Minibinder variants against a RelE/ParE family toxin

A tyrosine on a target helix, flanked by charged and aliphatic side chains, marked the site where an 80-residue minibinder was modeled against a type II toxin-antitoxin system RelE/ParE family toxin. All structures here were computed, and every statement about binding is a prediction from a modeled interface, not a measurement.

Target sequence: MKREIIAYKGYFKEFFENLDAGTQDKILYVLMLLQTQDRIPLKFMRLIEEGLYELRIEYQSNIYRIFFCFDEGRIVILFNGFQKKTEKTPKKEIDKAKILRKEYYGSKNK

Starting binder sequence: NEILEERINFGAKKDPGYKETVEKFKKLMGSEEVRKKFDDVLAEKYPEISGIEDEYEKYFRTEQLIMNPEILKDLVDALQ

Structure prediction before any mutation:
């Protein structure tokens, strides 16, 4: 195992549990790749800004995004996720991820 | 692992022999010769999956396929 994955609070869980089983299976597969692979193909992740990434999942013509960051100790922190209905990631989802990342690091340092 | 176990248990509810079929499949796939035969069976019966160029997508689609108890039983029969 190359990385440990943790979810910050309940944001990922709330997104994940409302999805159909097939979509859940695809997300878990991509998370398994993130846990086990030295390098993740660019089709599965994209840099949003320094220290913030999006995980890219497609299943049955539906598009999903999950925001995450890396932390020391080879840790991946999952934040919010959403189903992409348009060609561009909504600014509100990016802004939410930035706030959650700031909260995570603030709570860790305290 | 927990999701895989839940999917296996769900399949066993619909087909009582599914867990046994999974164990047989795992044993068969331990042989390199059988793994090569599995590739041939996949190419013949499921060319839409075998023909996927992206190895990550092909692996995922293959895993989905074997989650179907009827399909897995047919695949195991073809490998024996």

From the binder's first helix, Ile3 lay against target Leu28 and Arg7 formed a salt bridge with target Asp25. Its fifth helix supplied Tyr56, Glu57, Tyr59, Phe60 and Gln64, while its loop residue Asp54 paired with target Lys43. Every swap below was made in the binder and compared with the reference, meaning the best design up to that point, initially the starting sequence.

Glu57Phe decreased predicted affinity. The glutamate had formed a salt bridge with target Lys26, which a phenyl ring cannot do. The mutant could not be placed reliably on the target, so blaming the lost charge pair is only an inference.

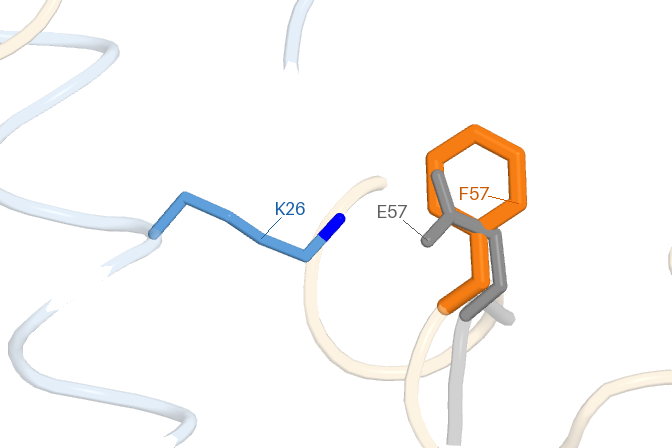
Glu57Phe is overlaid on the reference pose near target Lys26, with the old side chain gray, the new one orange and the target blue. Throughout, dashed lines are the polar contacts of just the one model drawn; only those that persist from model to model count as bonds in the text.

Phe60Gly was computed to be unfavorable. The ring had rested against target Asp25, Lys26, Tyr29 and Tyr59. Glycine offers no side chain to cover that surface, which may explain why no dependable binding geometry emerged.

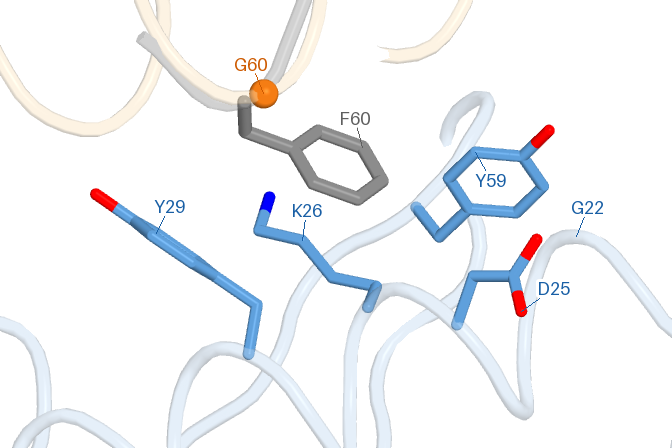
Phe60Gly is superimposed on the reference pose among target Gly22, Asp25, Lys26, Tyr29 and Tyr59.

With Glu63Ile, in the fifth helix, predicted affinity fell. The glutamate had made no consistent contact with the target and the mutant's placement was uncertain, so the contacts did not explain the result.

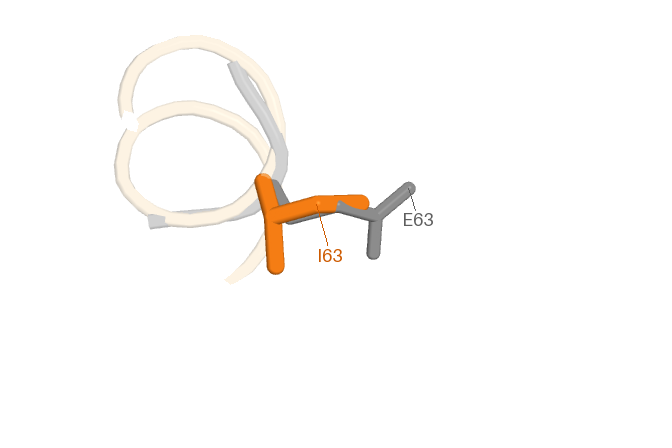
Glu63Ile is overlaid on the reference pose, with no target residue near enough to be drawn.

The Phe60Arg mutant was predicted to bind worse. A flexible, charged chain replaced the ring lying against target Lys26 and Tyr29, and the modeled complex was unreliable. Arginine might in principle pair with target Asp25, but it would also bring positive charge close to that lysine.

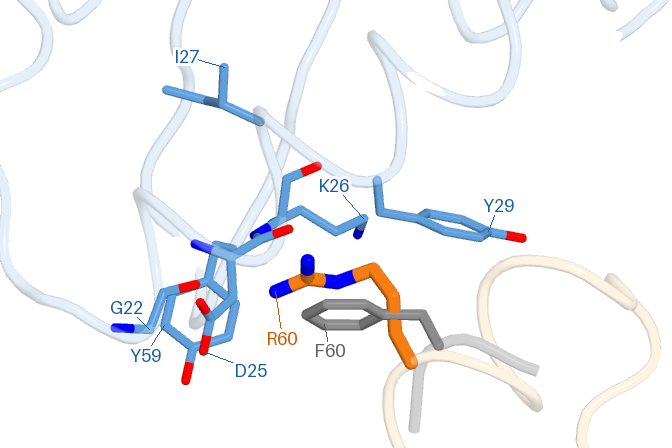
Phe60Arg is laid onto the reference pose beside target Asp25, Lys26, Tyr29 and Tyr59.

Predicted affinity decreased with Ile3Thr. Isoleucine had given the first helix a hydrophobic contact with target Leu28. The smaller, more polar threonine probably suited that leucine less well, though there was no trustworthy pose to confirm it.

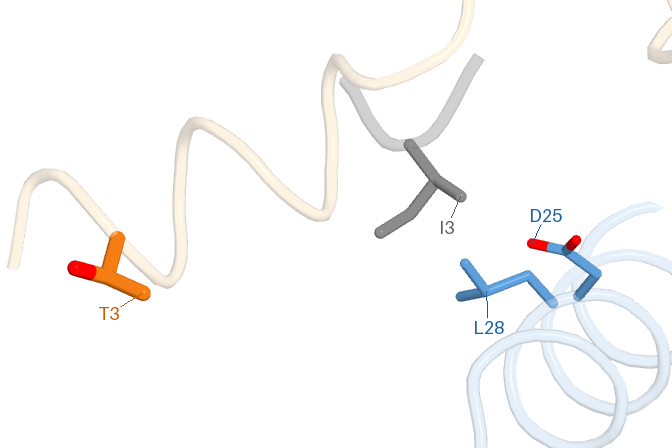
Ile3Thr is superimposed on the reference pose near target Asp25 and Leu28.

Phe60Trp was computed to be unfavorable. The swap kept an aromatic ring, yet the binder found no well-defined position. Together with the glycine and arginine mutants, this suggested that the surface around target Lys26 and Tyr29 suited the size and shape of phenylalanine in particular.

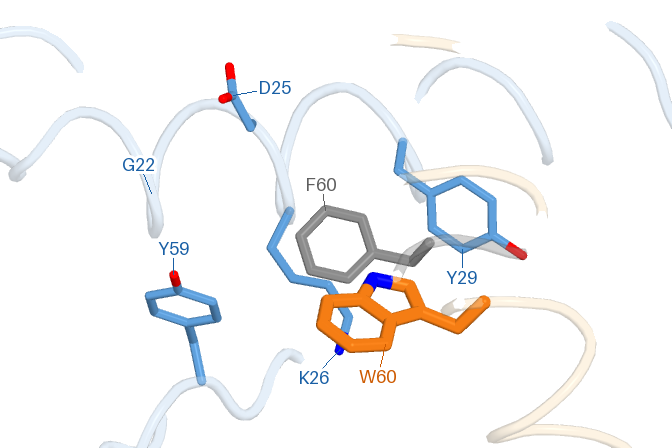
Phe60Trp is shown with target Gly22, Asp25, Lys26, Tyr29 and Tyr59.

Glu63Phe increased predicted affinity, and this mutant became the reference. Where glutamate had lacked a steady partner, the ring met target Asp25, Leu28, Tyr29 and Met32, plausibly covering a largely nonpolar patch. Elsewhere, binder Ile3 gained contact with target Phe12 and Phe16, and binder Arg7 with target Leu28. Binder Glu57 lost its salt bridge to target Lys26, and binder Gln64 stopped leaning on target Tyr59.

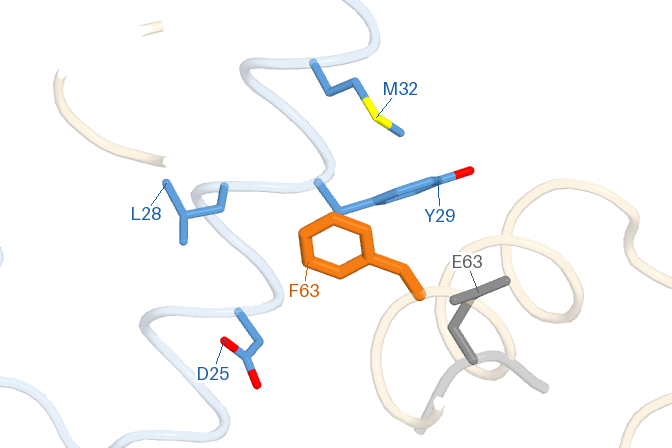
Glu63Phe is shown with target Asp25, Leu28, Tyr29 and Met32.

With Phe63Val, predicted affinity fell sharply. The ring that had spanned target Leu28, Tyr29 and Met32 was gone, and no reliable complex was obtained. Like isoleucine earlier, valine is beta-branched and probably too short for the patch, suggesting that hydrophobicity alone was insufficient.

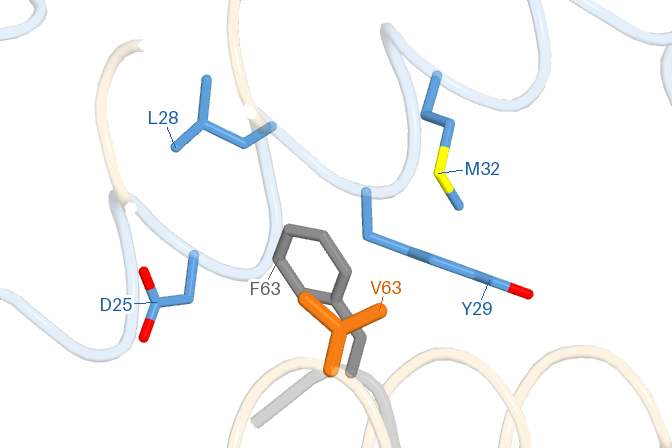
Phe63Val is overlaid on the reference pose beside target Asp25, Leu28, Tyr29 and Met32.

The Tyr56Val mutant was predicted to bind much worse. Tyrosine had nestled against target Leu33, Pro41 and Phe44 and made a backbone hydrogen bond to target Tyr29. Valine likely could not fill this space between helix and loop, although its own contacts could not be established.

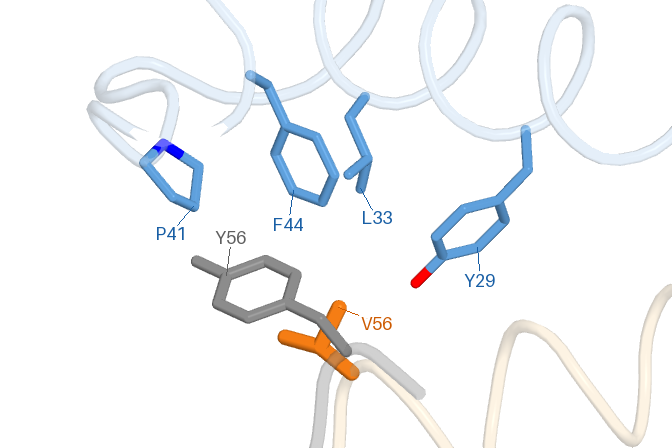
Tyr56Val appears with target Tyr29, Leu33, Pro41 and Phe44.

Tyr59Gly raised predicted affinity greatly and was carried into the new reference. The binder's tyrosine had pressed against target Tyr29, whereas glycine only grazed it. Reduced contact does not itself explain a gain. One possibility is that removing the side chain gave target Tyr29 room to settle among the binder's neighboring rings.

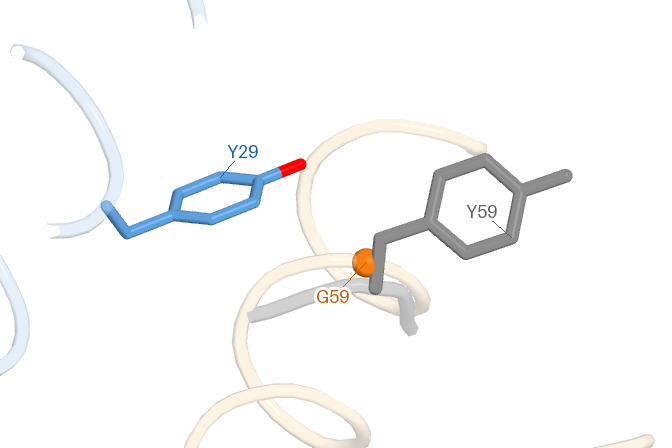
The binder swap Tyr59Gly is shown beside target Tyr29.

Tyr56Gln was computed to be unfavorable. Glutamine kept the backbone hydrogen bond to target Tyr29, added further hydrogen bonding to it, and lay along target Lys43 and Phe44. It no longer reached target Leu33 or Pro41, and the polar gain apparently did not repay that nonpolar loss.

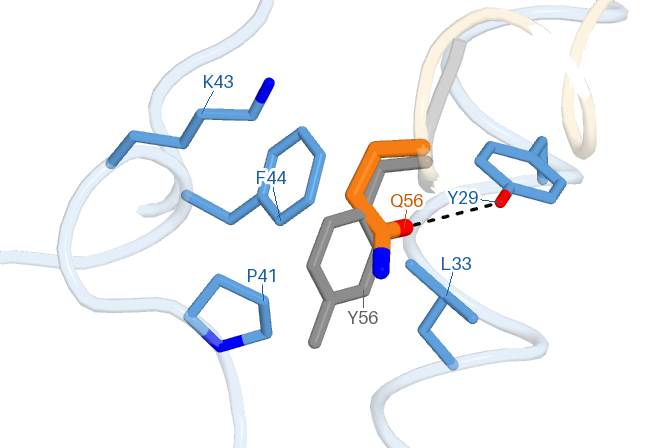
Tyr56Gln is shown among target Tyr29, Leu33, Pro41, Lys43 and Phe44.

Predicted affinity fell with Tyr56Glu. Glutamate touched target Phe44 and formed a salt bridge with target Lys43, but binder Asp54 lost its own bridge to that lysine. The mutant thus seemed merely to exchange charge partners while giving up target Leu33, Pro41 and the backbone hydrogen bond to target Tyr29.

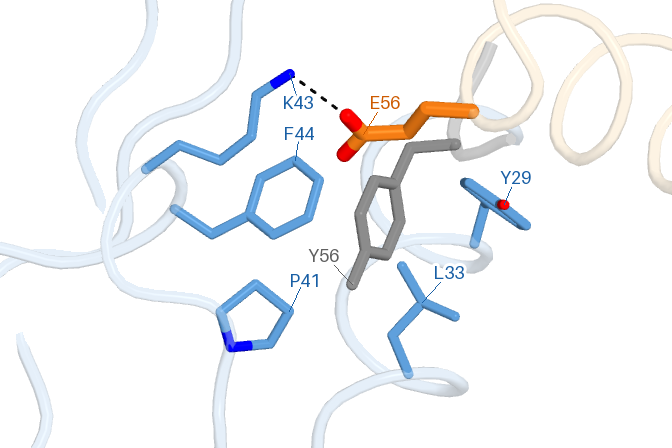
Tyr56Glu appears with target Tyr29, Leu33, Pro41, Lys43 and Phe44.

The Leu4Phe mutant was predicted to bind better and became the reference. Leucine, in the first helix, had touched only target Leu28. Phenylalanine kept that contact and extended to target Leu31 and Met32, probably burying more of the hydrophobic face that binder Phe63 also used.

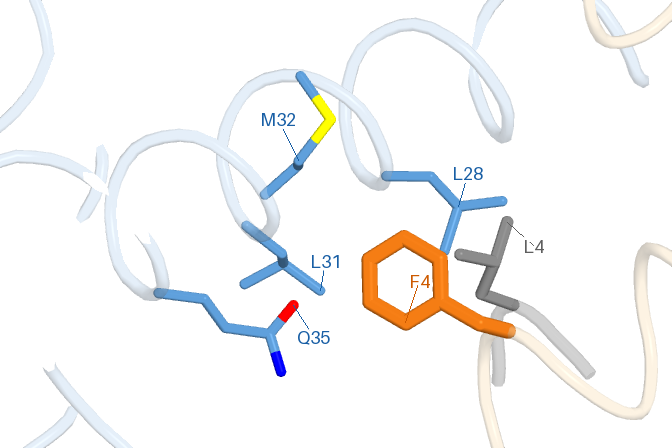
Leu4Phe is shown with target Leu28, Leu31, Met32 and Gln35.

Phe63Met decreased predicted affinity steeply. Methionine still met target Asp25, Leu28 and Tyr29 but missed target Met32. A flexible chain appeared to be a poor substitute for a broad, rigid ring across this patch.

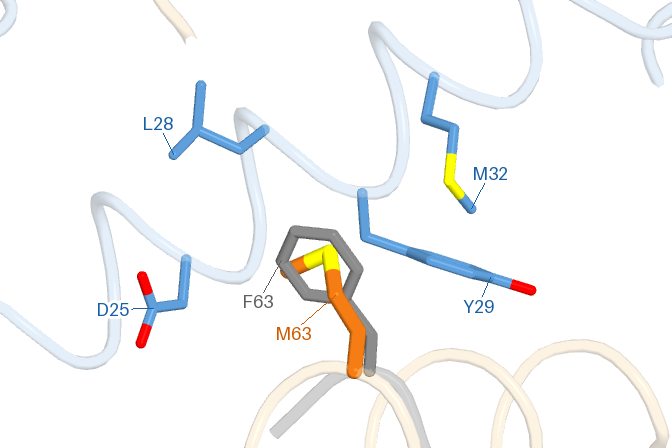
Phe63Met appears beside target Asp25, Leu28, Tyr29 and Met32.

Arg7His was computed to be unfavorable. Histidine stayed against target Leu28 but lost the salt bridge to target Asp25. Being shorter and mostly uncharged at neutral pH, it presumably could supply only the nonpolar part of arginine's role.

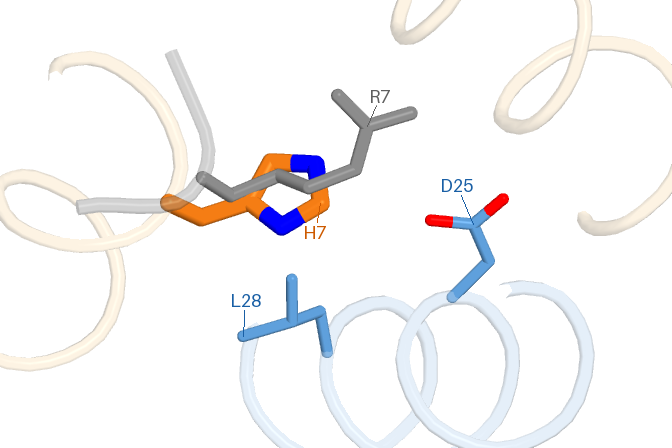
Arg7His is shown with target Asp25 and Leu28.

With Gly59Leu, predicted affinity fell by a large margin. Leucine restored packing against target Tyr29, and binder Ile3 picked up target Leu31, so lost contacts were not the explanation. Both leucine and tyrosine ranked far below glycine here, consistent with bulk hindering the fit around target Tyr29.

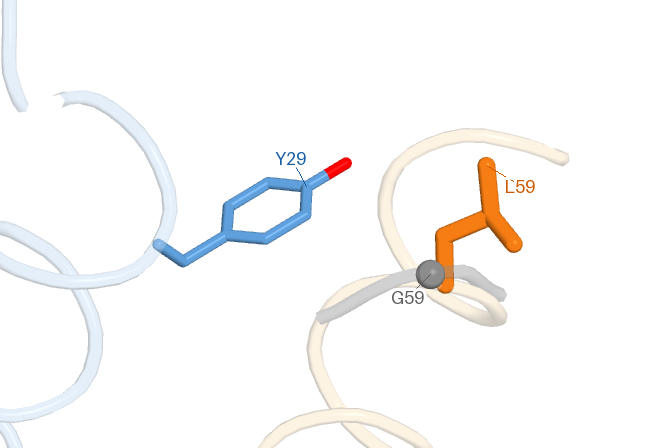
Gly59Leu appears next to target Tyr29.

The Tyr56Asp mutant was predicted to bind worse. Aspartate retained the backbone hydrogen bond to target Tyr29 and the contact with target Phe44, and it took over the target Lys43 salt bridge from binder Asp54. Binder Ile3 and Phe4 gained target Leu31 and Gln35, respectively, while binder Met67 lost touch with target Asp25. As with glutamine and glutamate, leaving target Leu33 and Pro41 uncovered was the likely cost.

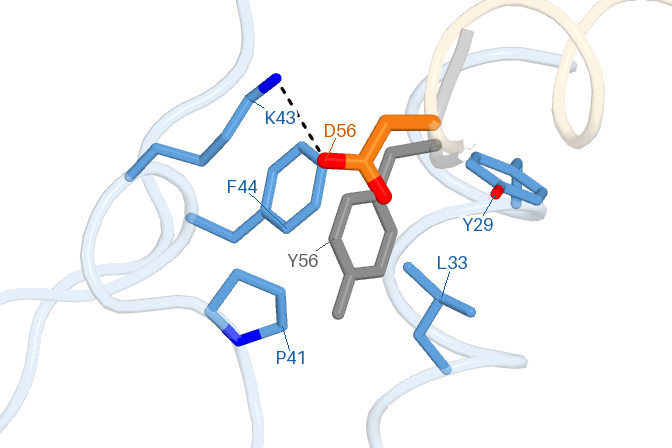
Tyr56Asp is shown among target Tyr29, Leu33, Pro41, Lys43 and Phe44.

Phe63Lys was computed to be strongly unfavorable. Lysine reached target Tyr29 and Met32 but neither touched target Leu28 nor paired with target Asp25. Binder Phe4 gained target Ile5, binder Tyr56 gained target Lys43, and binder Glu57 regained its bridge to target Lys26, while binder Glu6 lost its bridge to target Lys13. These shifts apparently could not compensate for the missing ring.

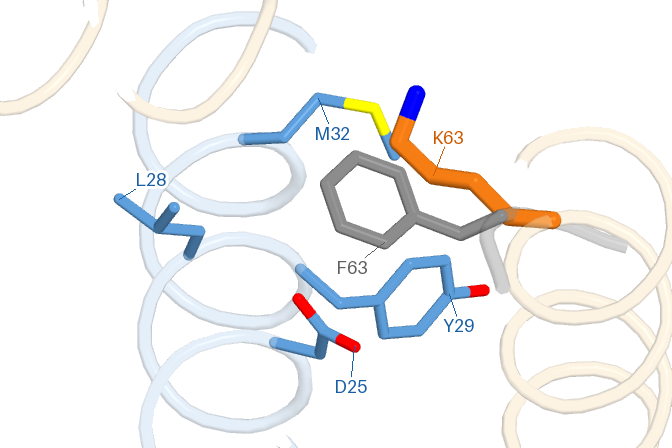
Phe63Lys appears with target Asp25, Leu28, Tyr29 and Met32.

The best design overall was Leu4Phe + Tyr59Gly + Glu63Phe. It was predicted to bind far better than the starting binder, and its interface was modeled with confidence.

Final binder sequence: NEIFEERINFGAKKDPGYKETVEKFKKLMGSEEVRKKFDDVLAEKYPEISGIEDEYEKGFRTFQLIMNPEILKDLVDALQ

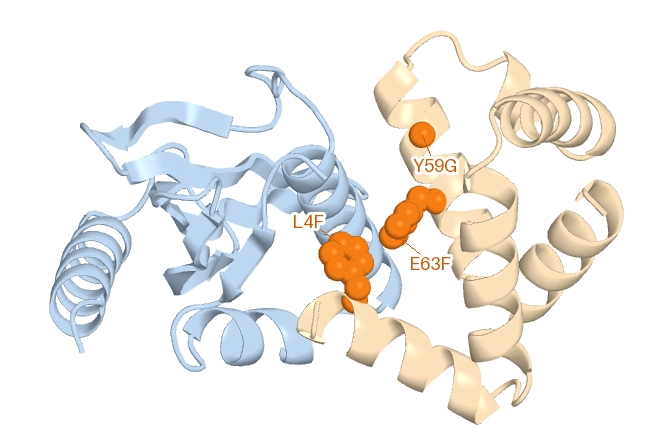
The whole final complex is shown with the target pale blue, the binder pale orange and the Leu4Phe + Tyr59Gly + Glu63Phe positions as orange spheres.

Taken together, the predictions favored aromatic side chains on the binder's fifth helix, arranged around target Tyr29. Binder Tyr56 covered target Leu33, Pro41 and Phe44, binder Phe60 lay by target Lys26 and Tyr59, and binder Phe63 stretched from target Asp25 and Leu28 to Met32. Among those rings, glycine was preferred at binder position 59. On the first helix, the predictions favored hydrophobic Ile3 and Phe4 around target Leu28, with Arg7 supplying a long, positive side chain for target Asp25. Salt bridges from binder Glu6 and Asp54 to target Lys13 and Lys43 were also present, though neither binder position was varied.

The swaps to avoid, by these predictions, were bulk at binder position 59, valine or nonaromatic polar residues at 56, and nonaromatic residues at 63. Replacing binder Phe60 with something smaller, larger or charged was also disfavored, as were threonine at 3, histidine at 7 and phenylalanine at 57. New hydrogen bonds and salt bridges did not recover the predicted affinity lost with a well-fitted ring.